The target was the BRO-N domain-containing protein of Campylobacter helveticus.

Target sequence: MNKELIFQREGQEIRIIKDESGEPLFCLRDICDSLKMENPANIKNAILKEFELPILNICSFDTGYGIKEFTMITEPQLYFILMRSDKPKARDFRQWVIN

Starting nanobody, numbered sequentially along the chain: QVQLQESGGGLVQSGGSLRLSCAASRNISRLKALGWYRQAPGNQRELVASIILKDYIYYVDSVKGRFTISRDIAENTVYLQMNSLNPEDTAVYYCKGIERVSGSIYDYWGKGTQVTVSS

Computed backbone of the complex, before any changes:
Amino acid sequence: MNKELIFQREGQEIRIIKDESGEPLFCLRDICDSLKMENPANIKNAILKEFELPILNICSFDTGYGIKEFTMITEPQLYFILMRSDKPKARDFRQWVIN
Amino acid sequence: QVQLQESGGGLVQSGGSLRLSCAASRNISRLKALGWYRQAPGNQRELVASIILKDYIYYVDSVKGRFTISRDIAENTVYLQMNSLNPEDTAVYYCKGIERVSGSIYDYWGKGTQVTVSS
Repeated sequence: MNKELIFQREGQEIRIIKDESGEPLFCLRDICDSLKMENPANIKNAILKEFELPILNICSFDTGYGIKEFTMITEPQLYFILMRSDKPKARDFRQWVIN
Repeated sequence: QVQLQESGGGLVQSGGSLRLSCAASRNISRLKALGWYRQAPGNQRELVASIILKDYIYYVDSVKGRFTISRDIAENTVYLQMNSLNPEDTAVYYCKGIERVSGSIYDYWGKGTQVTVSS
């Protein structure tokens, strides 16, 4: 797995890794927190239904309190979430870097 | 900084067809997602159709098989072909786009075009 990338505005961070193909995977919790979406489970279910998937990618990170699993989404899934939002997102999303 | 302008709305009888156009002020190949929302009176906007990245296409269930989203990169235009229209499709239709510039994400909205389907 490639390095975690942190993308910041006002202390908001989005954990990003690259899969074996070099494509980015985004931590769903971090995205929902950044976009102030209160129900990540509903978002996860919408992605599973739309992309006809039984499960989403899971990645482990060391949180300083142990290794924990986090749901990761692909770049198409990220844009699906952004297109589904009826609120303006132009500058709410903090800048990030994808290696 | 992308301007989006819809056209092609109007009044049509049930069972009819319309083709909506959304012209962009800049090269649409740079947009990560493009699509159409609609808003009927008293309702919230809903995403109707979208092209995500190069070739992932989303449709809301109520329009599957009747609506087709497409784009023409040379004309900087995205289209919504709307067939077999019924009165429940009556709404203002908005074009929406998402751009990524140097790691920042921006969304853009058009001003909307009215579609009215009479029985």

All structures and effects were judged from computer predictions of the interface, with nothing measured in a laboratory.

In the first trial, Ser104Thr in the binder's CDR3 was predicted to be helpful. Neither serine nor threonine kept a stable contact with the target, so the contacts did not explain the gain. Thr104 was carried into the working design, the best so far and the basis for the next comparison.

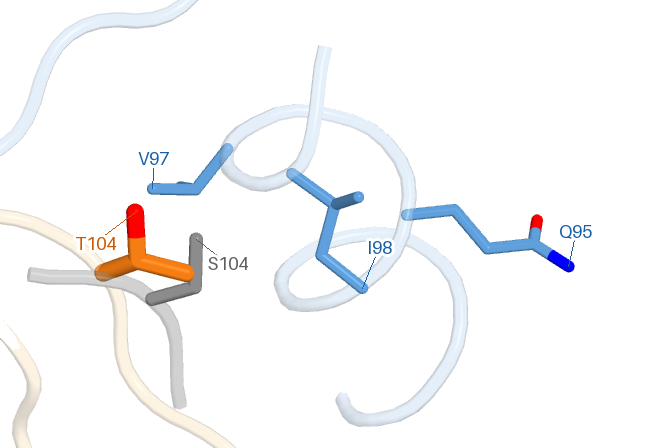
Ser104Thr is shown with the old side chain in gray, the new one in orange, and target residues Gln95, Val97 and Ile98 in blue. Each close-up shows one of several predicted models, with close polar atoms joined by dashes; the text goes by what most predictions agree on, which may be fewer bonds.

With Gly103Asp, also in CDR3, computed binding went down. Glycine had only grazed target Phe7, whereas aspartate rested against target Val97. Binder Arg100 gained a salt bridge to target Glu75, but framework Tyr37 stopped packing against target Arg84. The added contacts apparently did not offset the costs, and glycine stayed.

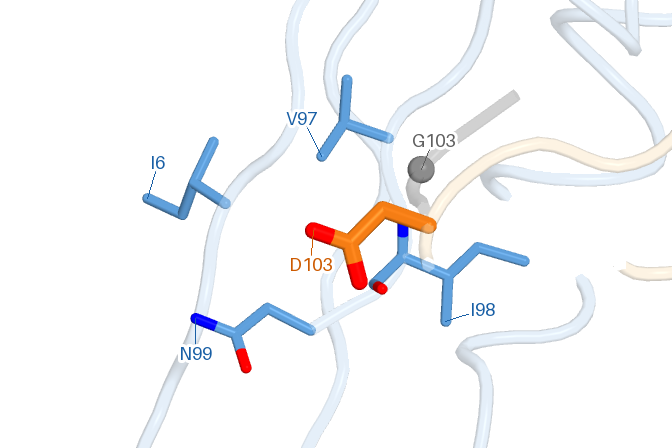
Gly103Asp is shown with target Ile6, Val97, Ile98 and Asn99.

Leu53Asp in CDR2 was predicted to be very damaging. Leucine had lain against Glu75, Pro76 and Tyr79 on a target helix, while aspartate scarcely reached Pro76. Binder Lys96 also lost its hydrogen bond to the backbone of target Met83. A short, charged side chain probably covered this surface poorly and may have been repelled by Glu75.

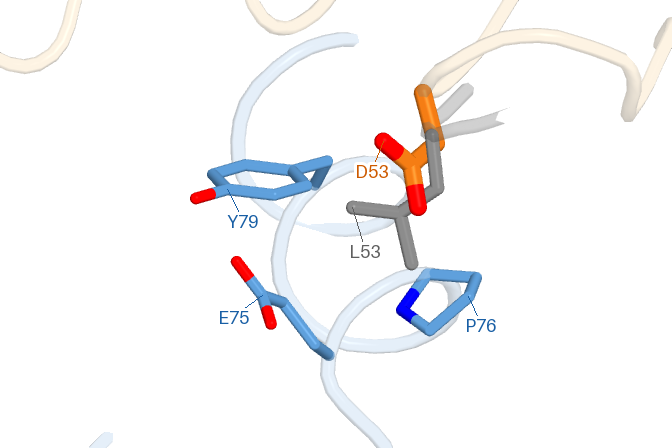
Leu53Asp is shown with target Glu75, Pro76 and Tyr79.

Predicted binding was stronger with Arg100Tyr in CDR3. In the working design, arginine had only brushed target Tyr79, whereas the new tyrosine packed against target Phe93. An aromatic ring plausibly suited this nonpolar neighbor better than a flexible, charged chain did. Tyr100 joined Thr104 in the working design.

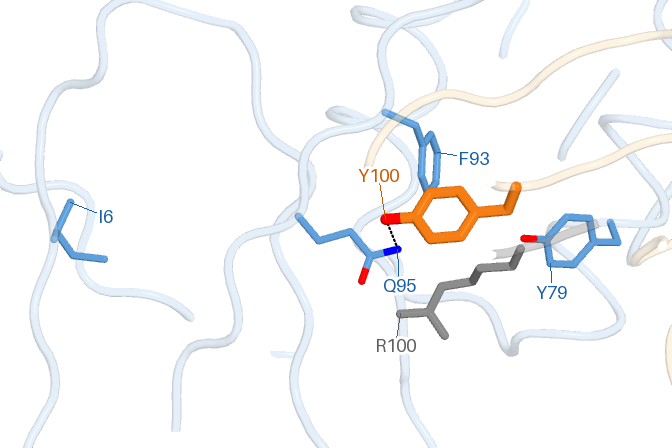
Arg100Tyr appears with target Ile6, Tyr79, Phe93 and Gln95.

Leu53Asn was expected to hurt greatly. Leucine had covered target Glu75, Pro76 and Tyr79, but the variant could not be placed reliably on the target. Because asparagine is neutral, charge repulsion alone could not explain both this result and that of aspartate. Loss of nonpolar packing was the likelier common cause.

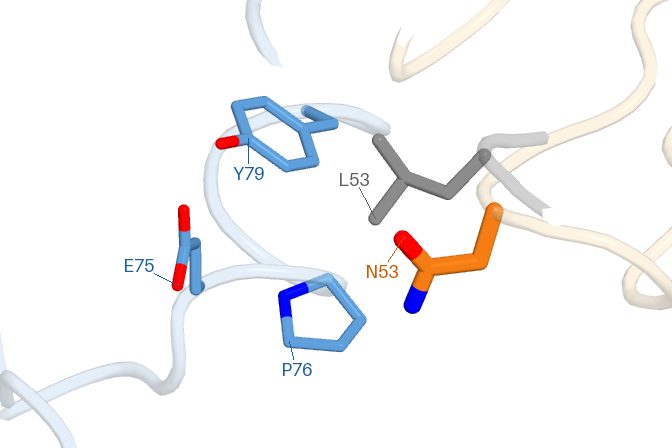
Leu53Asn appears with target Glu75, Pro76 and Tyr79.

For Gly35Glu + Leu53Asn + Ile105Phe, computed binding went down sharply, and no dependable complex emerged. Binder Gly35 in CDR1 had sat at the edge of target Met83. Binder Ile105 in CDR3 had packed against target Leu82 and Phe93 and shared a backbone hydrogen bond with Arg91. Leu53Asn had been very damaging alone, so the trial said little about the other replacements, and none was kept.

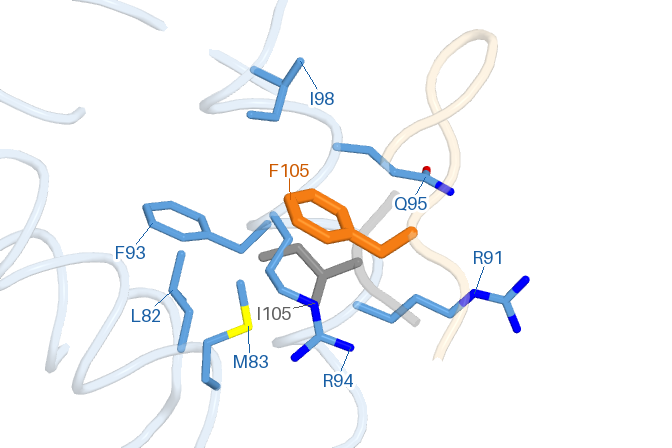
Ile105Phe is shown among target residues including Leu82, Met83, Arg91 and Phe93.

Tyr58Ser in CDR2 was predicted to be very harmful. Tyrosine had packed against target Glu50 and Phe80. Serine formed a hydrogen bond to Glu50 but gave up that packing, and binder Lys96 lost its bond to the backbone of target Met83. A small polar group seemed a poor substitute for a ring broad enough to span this surface.

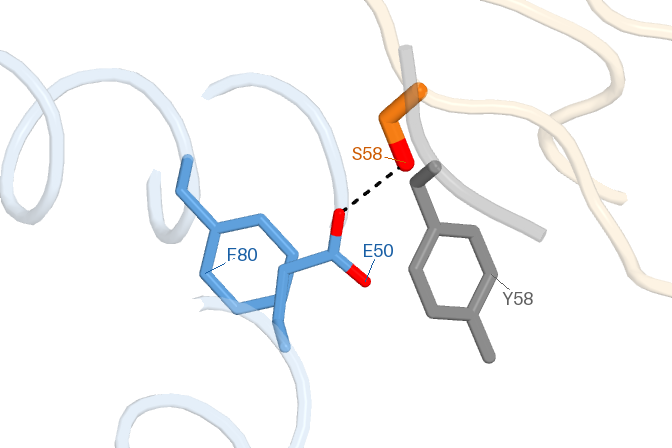
Tyr58Ser is shown with target Glu50 and Phe80.

Predicted binding was far weaker with Ile52Leu + Ile98Trp + Tyr106Ser. Binder Ile52 had contacted target Pro76, Tyr79 and Phe80, binder Ile98 had contacted target Tyr79, Leu82 and Met83, and binder Tyr106 had rested on target Ala90. The variant's placement was too uncertain to interpret. Tryptophan may have crowded the helix, but its effect could not be separated from the reshaping at position 52 or the lost ring at 106.

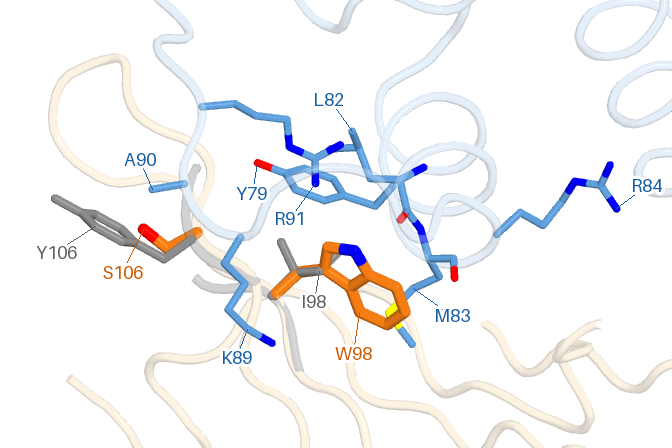
Ile98Trp + Tyr106Ser is overlaid on the earlier design's pose, with target residues including Tyr79, Leu82, Met83 and Ala90.

Tyr58Asn was expected to hurt severely. Asparagine still touched target Glu50 but no longer reached Phe80. Binder Tyr56 lost its hydrogen bond and packing with target Glu50 and met Pro76 instead, while framework Leu47 lost contact with target Arg84. As with serine, the result suggested that position 58 needed to reach Phe80, and tyrosine remained.

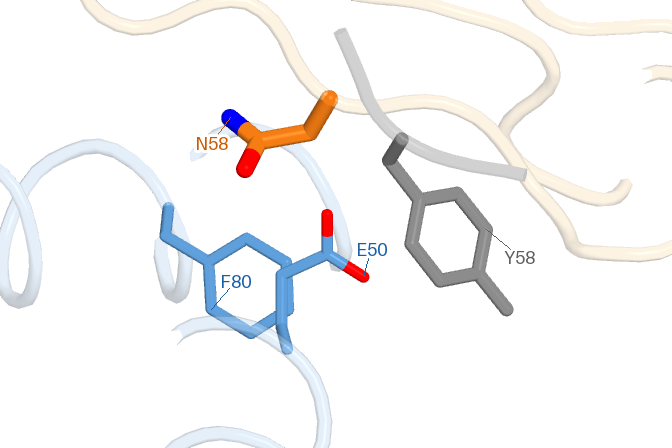
Tyr58Asn appears with target Glu50 and Phe80.

Computed binding went down with Tyr100Phe. The ring now lay against target Trp96 instead of Phe93, and binder Ser50 lost its packing with target Met83. The replacement removed only a hydroxyl group, which may therefore have helped to position the ring. Aromatic character alone did not seem sufficient.

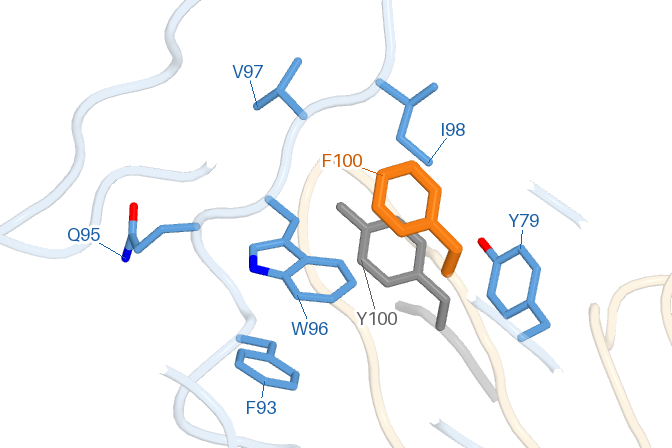
Tyr100Phe is shown among target residues including Tyr79, Phe93, Gln95 and Trp96.

Leu53Pro was predicted to be highly damaging. Proline retained contact with target Glu75 and Tyr79 but not Pro76. Binder Lys54 gained a salt bridge to target Glu23, while binder Lys96 lost its bond to the backbone of target Met83. Although nonpolar, proline restricts the backbone and may have kept the loop from fitting over Pro76.

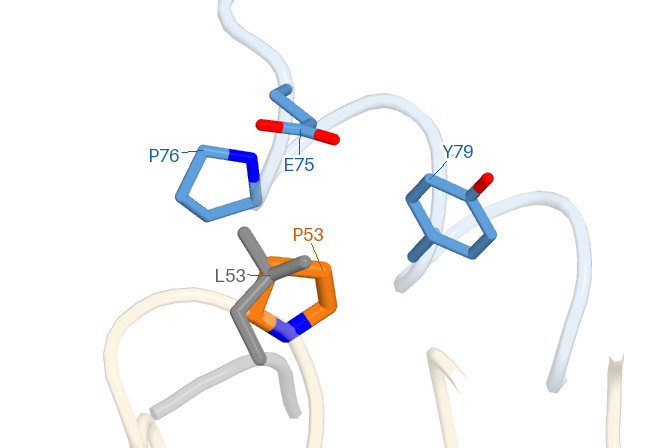
Leu53Pro is drawn with target Glu75, Pro76 and Tyr79.

Predicted binding was weaker with Tyr100Gly. Packing against target Phe93 disappeared with the side chain, leaving only a glancing contact with target Tyr79. This supported the inference that tyrosine contributed through Phe93, and the working design kept it.

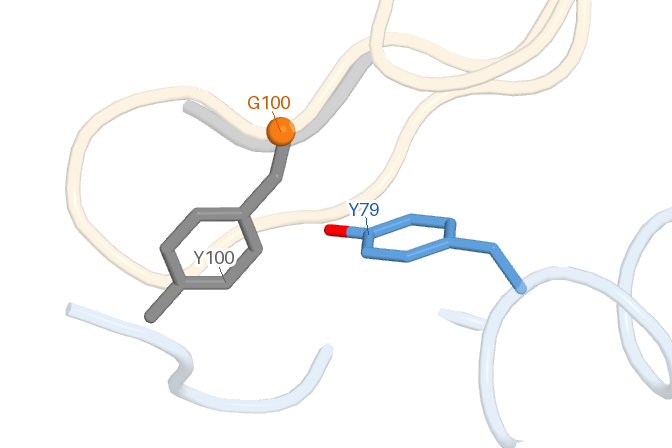
Tyr100Gly is shown with target Tyr79, with the old binder overlaid on the new pose.

Leu34His in CDR1 was predicted to be very harmful. Both residues made only marginal contact with target Met83, so the effect was probably indirect. Binder Ser50 lost its packing with Met83 and binder Lys96 its bond to that residue's backbone, although binder Ile105 gained contact with target Trp96. Position 34 usually points into the nanobody core, where a polar ring could have disturbed the support for the binding surface.

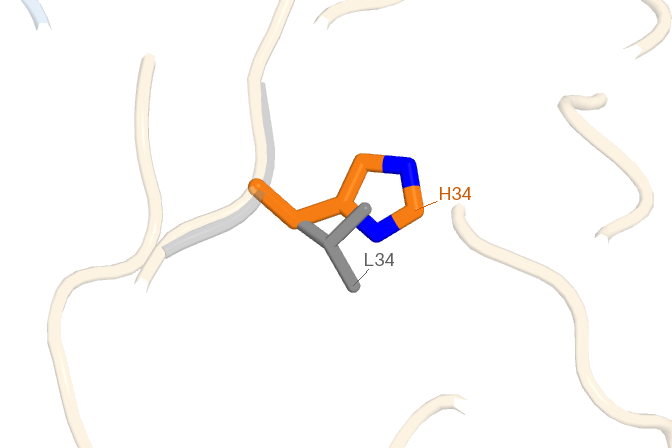
Leu34His is shown with the old binder overlaid on the new pose and no target residue near enough to draw.

With Lys96Asn + Tyr100Val + Gly103Asn, computed binding went down steeply. Lysine had donated hydrogen bonds to the backbone of target Leu82, Met83 and Ser85, whereas the shorter asparagine hardly reached Met83. Valine met target Tyr79 instead of Phe93, and position 103 exchanged its backbone hydrogen bond with target Phe93 for a faint contact with Arg9.

The binder also shifted: its Ile52 gained target Met83, its Ile105 left target Leu82, and its Tyr37 lost a bond to the backbone of target Arg84. Removing lysine's charge from the helix end was plausibly costly, but no trial isolated that replacement.

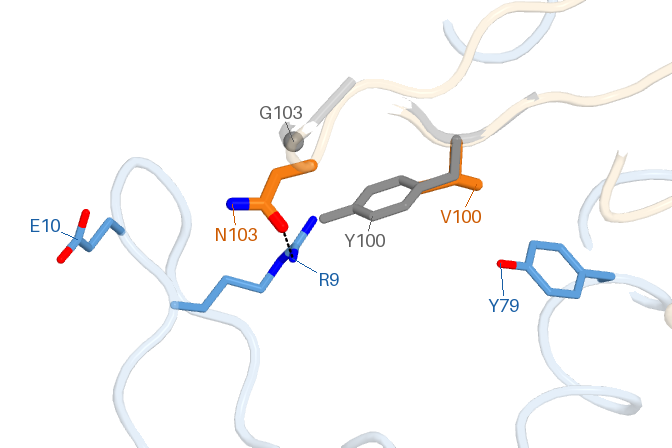
Tyr100Val + Gly103Asn appears with target Arg9, Glu10 and Tyr79, with the old binder overlaid on the new pose.

Ile52Thr + Tyr58Phe + Ile98Leu was expected to hurt badly. The original residues had together covered target Glu50, Pro76, Tyr79, Phe80, Leu82 and Met83, and the variant had no trustworthy bound arrangement. Added polarity at 52, the missing hydroxyl at 58 or altered branching at 98 could each have contributed. The working design was unchanged.

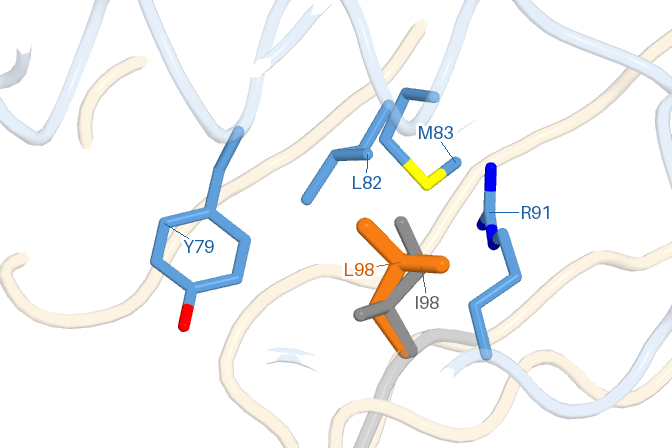
Ile98Leu is overlaid on the earlier design's pose, with target Tyr79, Leu82, Met83 and Arg91.

Leu34Ile + Leu53Val + Gly103His was predicted to be advantageous. Isoleucine, like leucine, only skimmed target Met83. Valine gave up target Tyr79 but held Glu75 and Pro76. Histidine preserved the backbone hydrogen bond with target Phe93 and added packing against Arg94.

Elsewhere, binder Lys32 formed a salt bridge with target Glu75, and binder Lys54 paired with target Glu23 and touched Pro76, although binder Ser50 lost contact with target Met83. Keeping positions 34 and 53 aliphatic may have preserved the fit while allowing these additions, but no single replacement could be credited. All three were retained.

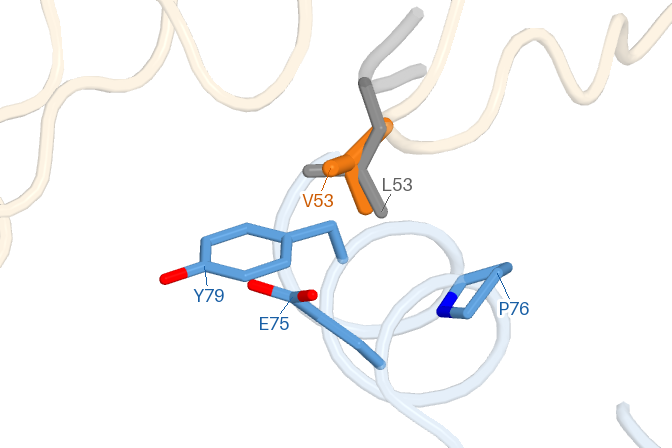
Leu53Val is drawn with target Glu75, Pro76 and Tyr79.

The best design overall carried Leu34Ile + Leu53Val + Arg100Tyr + Gly103His + Ser104Thr, and its predicted binding was far stronger than that of the starting nanobody.

Final sequence: QVQLQESGGGLVQSGGSLRLSCAASRNISRLKAIGWYRQAPGNQRELVASIIVKDYIYYVDSVKGRFTISRDIAENTVYLQMNSLNPEDTAVYYCKGIEYVSHTIYDYWGKGTQVTVSS

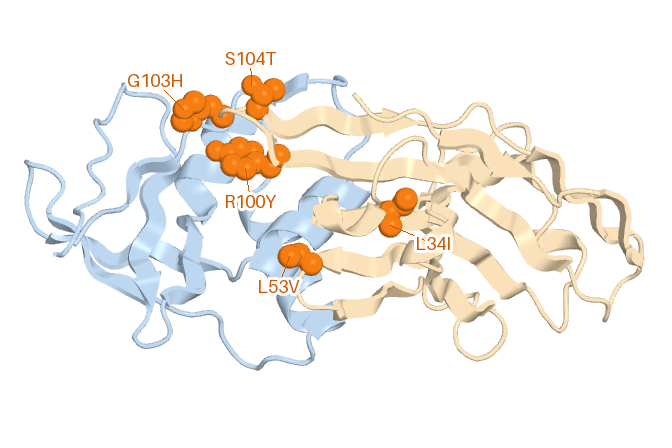
The whole final complex is shown with the target in pale blue, the binder in pale orange, and side chains that differ from the start as orange spheres.

The predictions favored a binder that covered the target helix from Glu75 to Arg84 with largely nonpolar side chains, supplied by Ala33, Leu47, Ile52, Ile98 and leucine or valine at 53. Binder Tyr37 and Lys96 provided hydrogen bonds to the backbone at the helix end, while binder Tyr56 and Tyr58 met target Glu50, with Tyr58 also reaching Phe80. Along the target stretch from Lys89 to Gln95, the favored design used backbone hydrogen bonds from binder positions 103, 105 and 107, with its Tyr100 and Ile105 against target Phe93. Salt bridges joined binder Lys32, Lys54, Asp61 and Asp107 to target Glu75, Glu23, Lys49 and Arg91, respectively.

The predictions disfavored polar residues or proline at binder position 53, small polar residues at 58 and histidine at 34. Less severely, they disfavored aspartate at 103 and arginine, phenylalanine or glycine in place of Tyr100. Binder Ile52, Lys96, Ile98 and Ile105 were replaced only in combinations, all predicted to be very damaging, so keeping them was the cautious choice.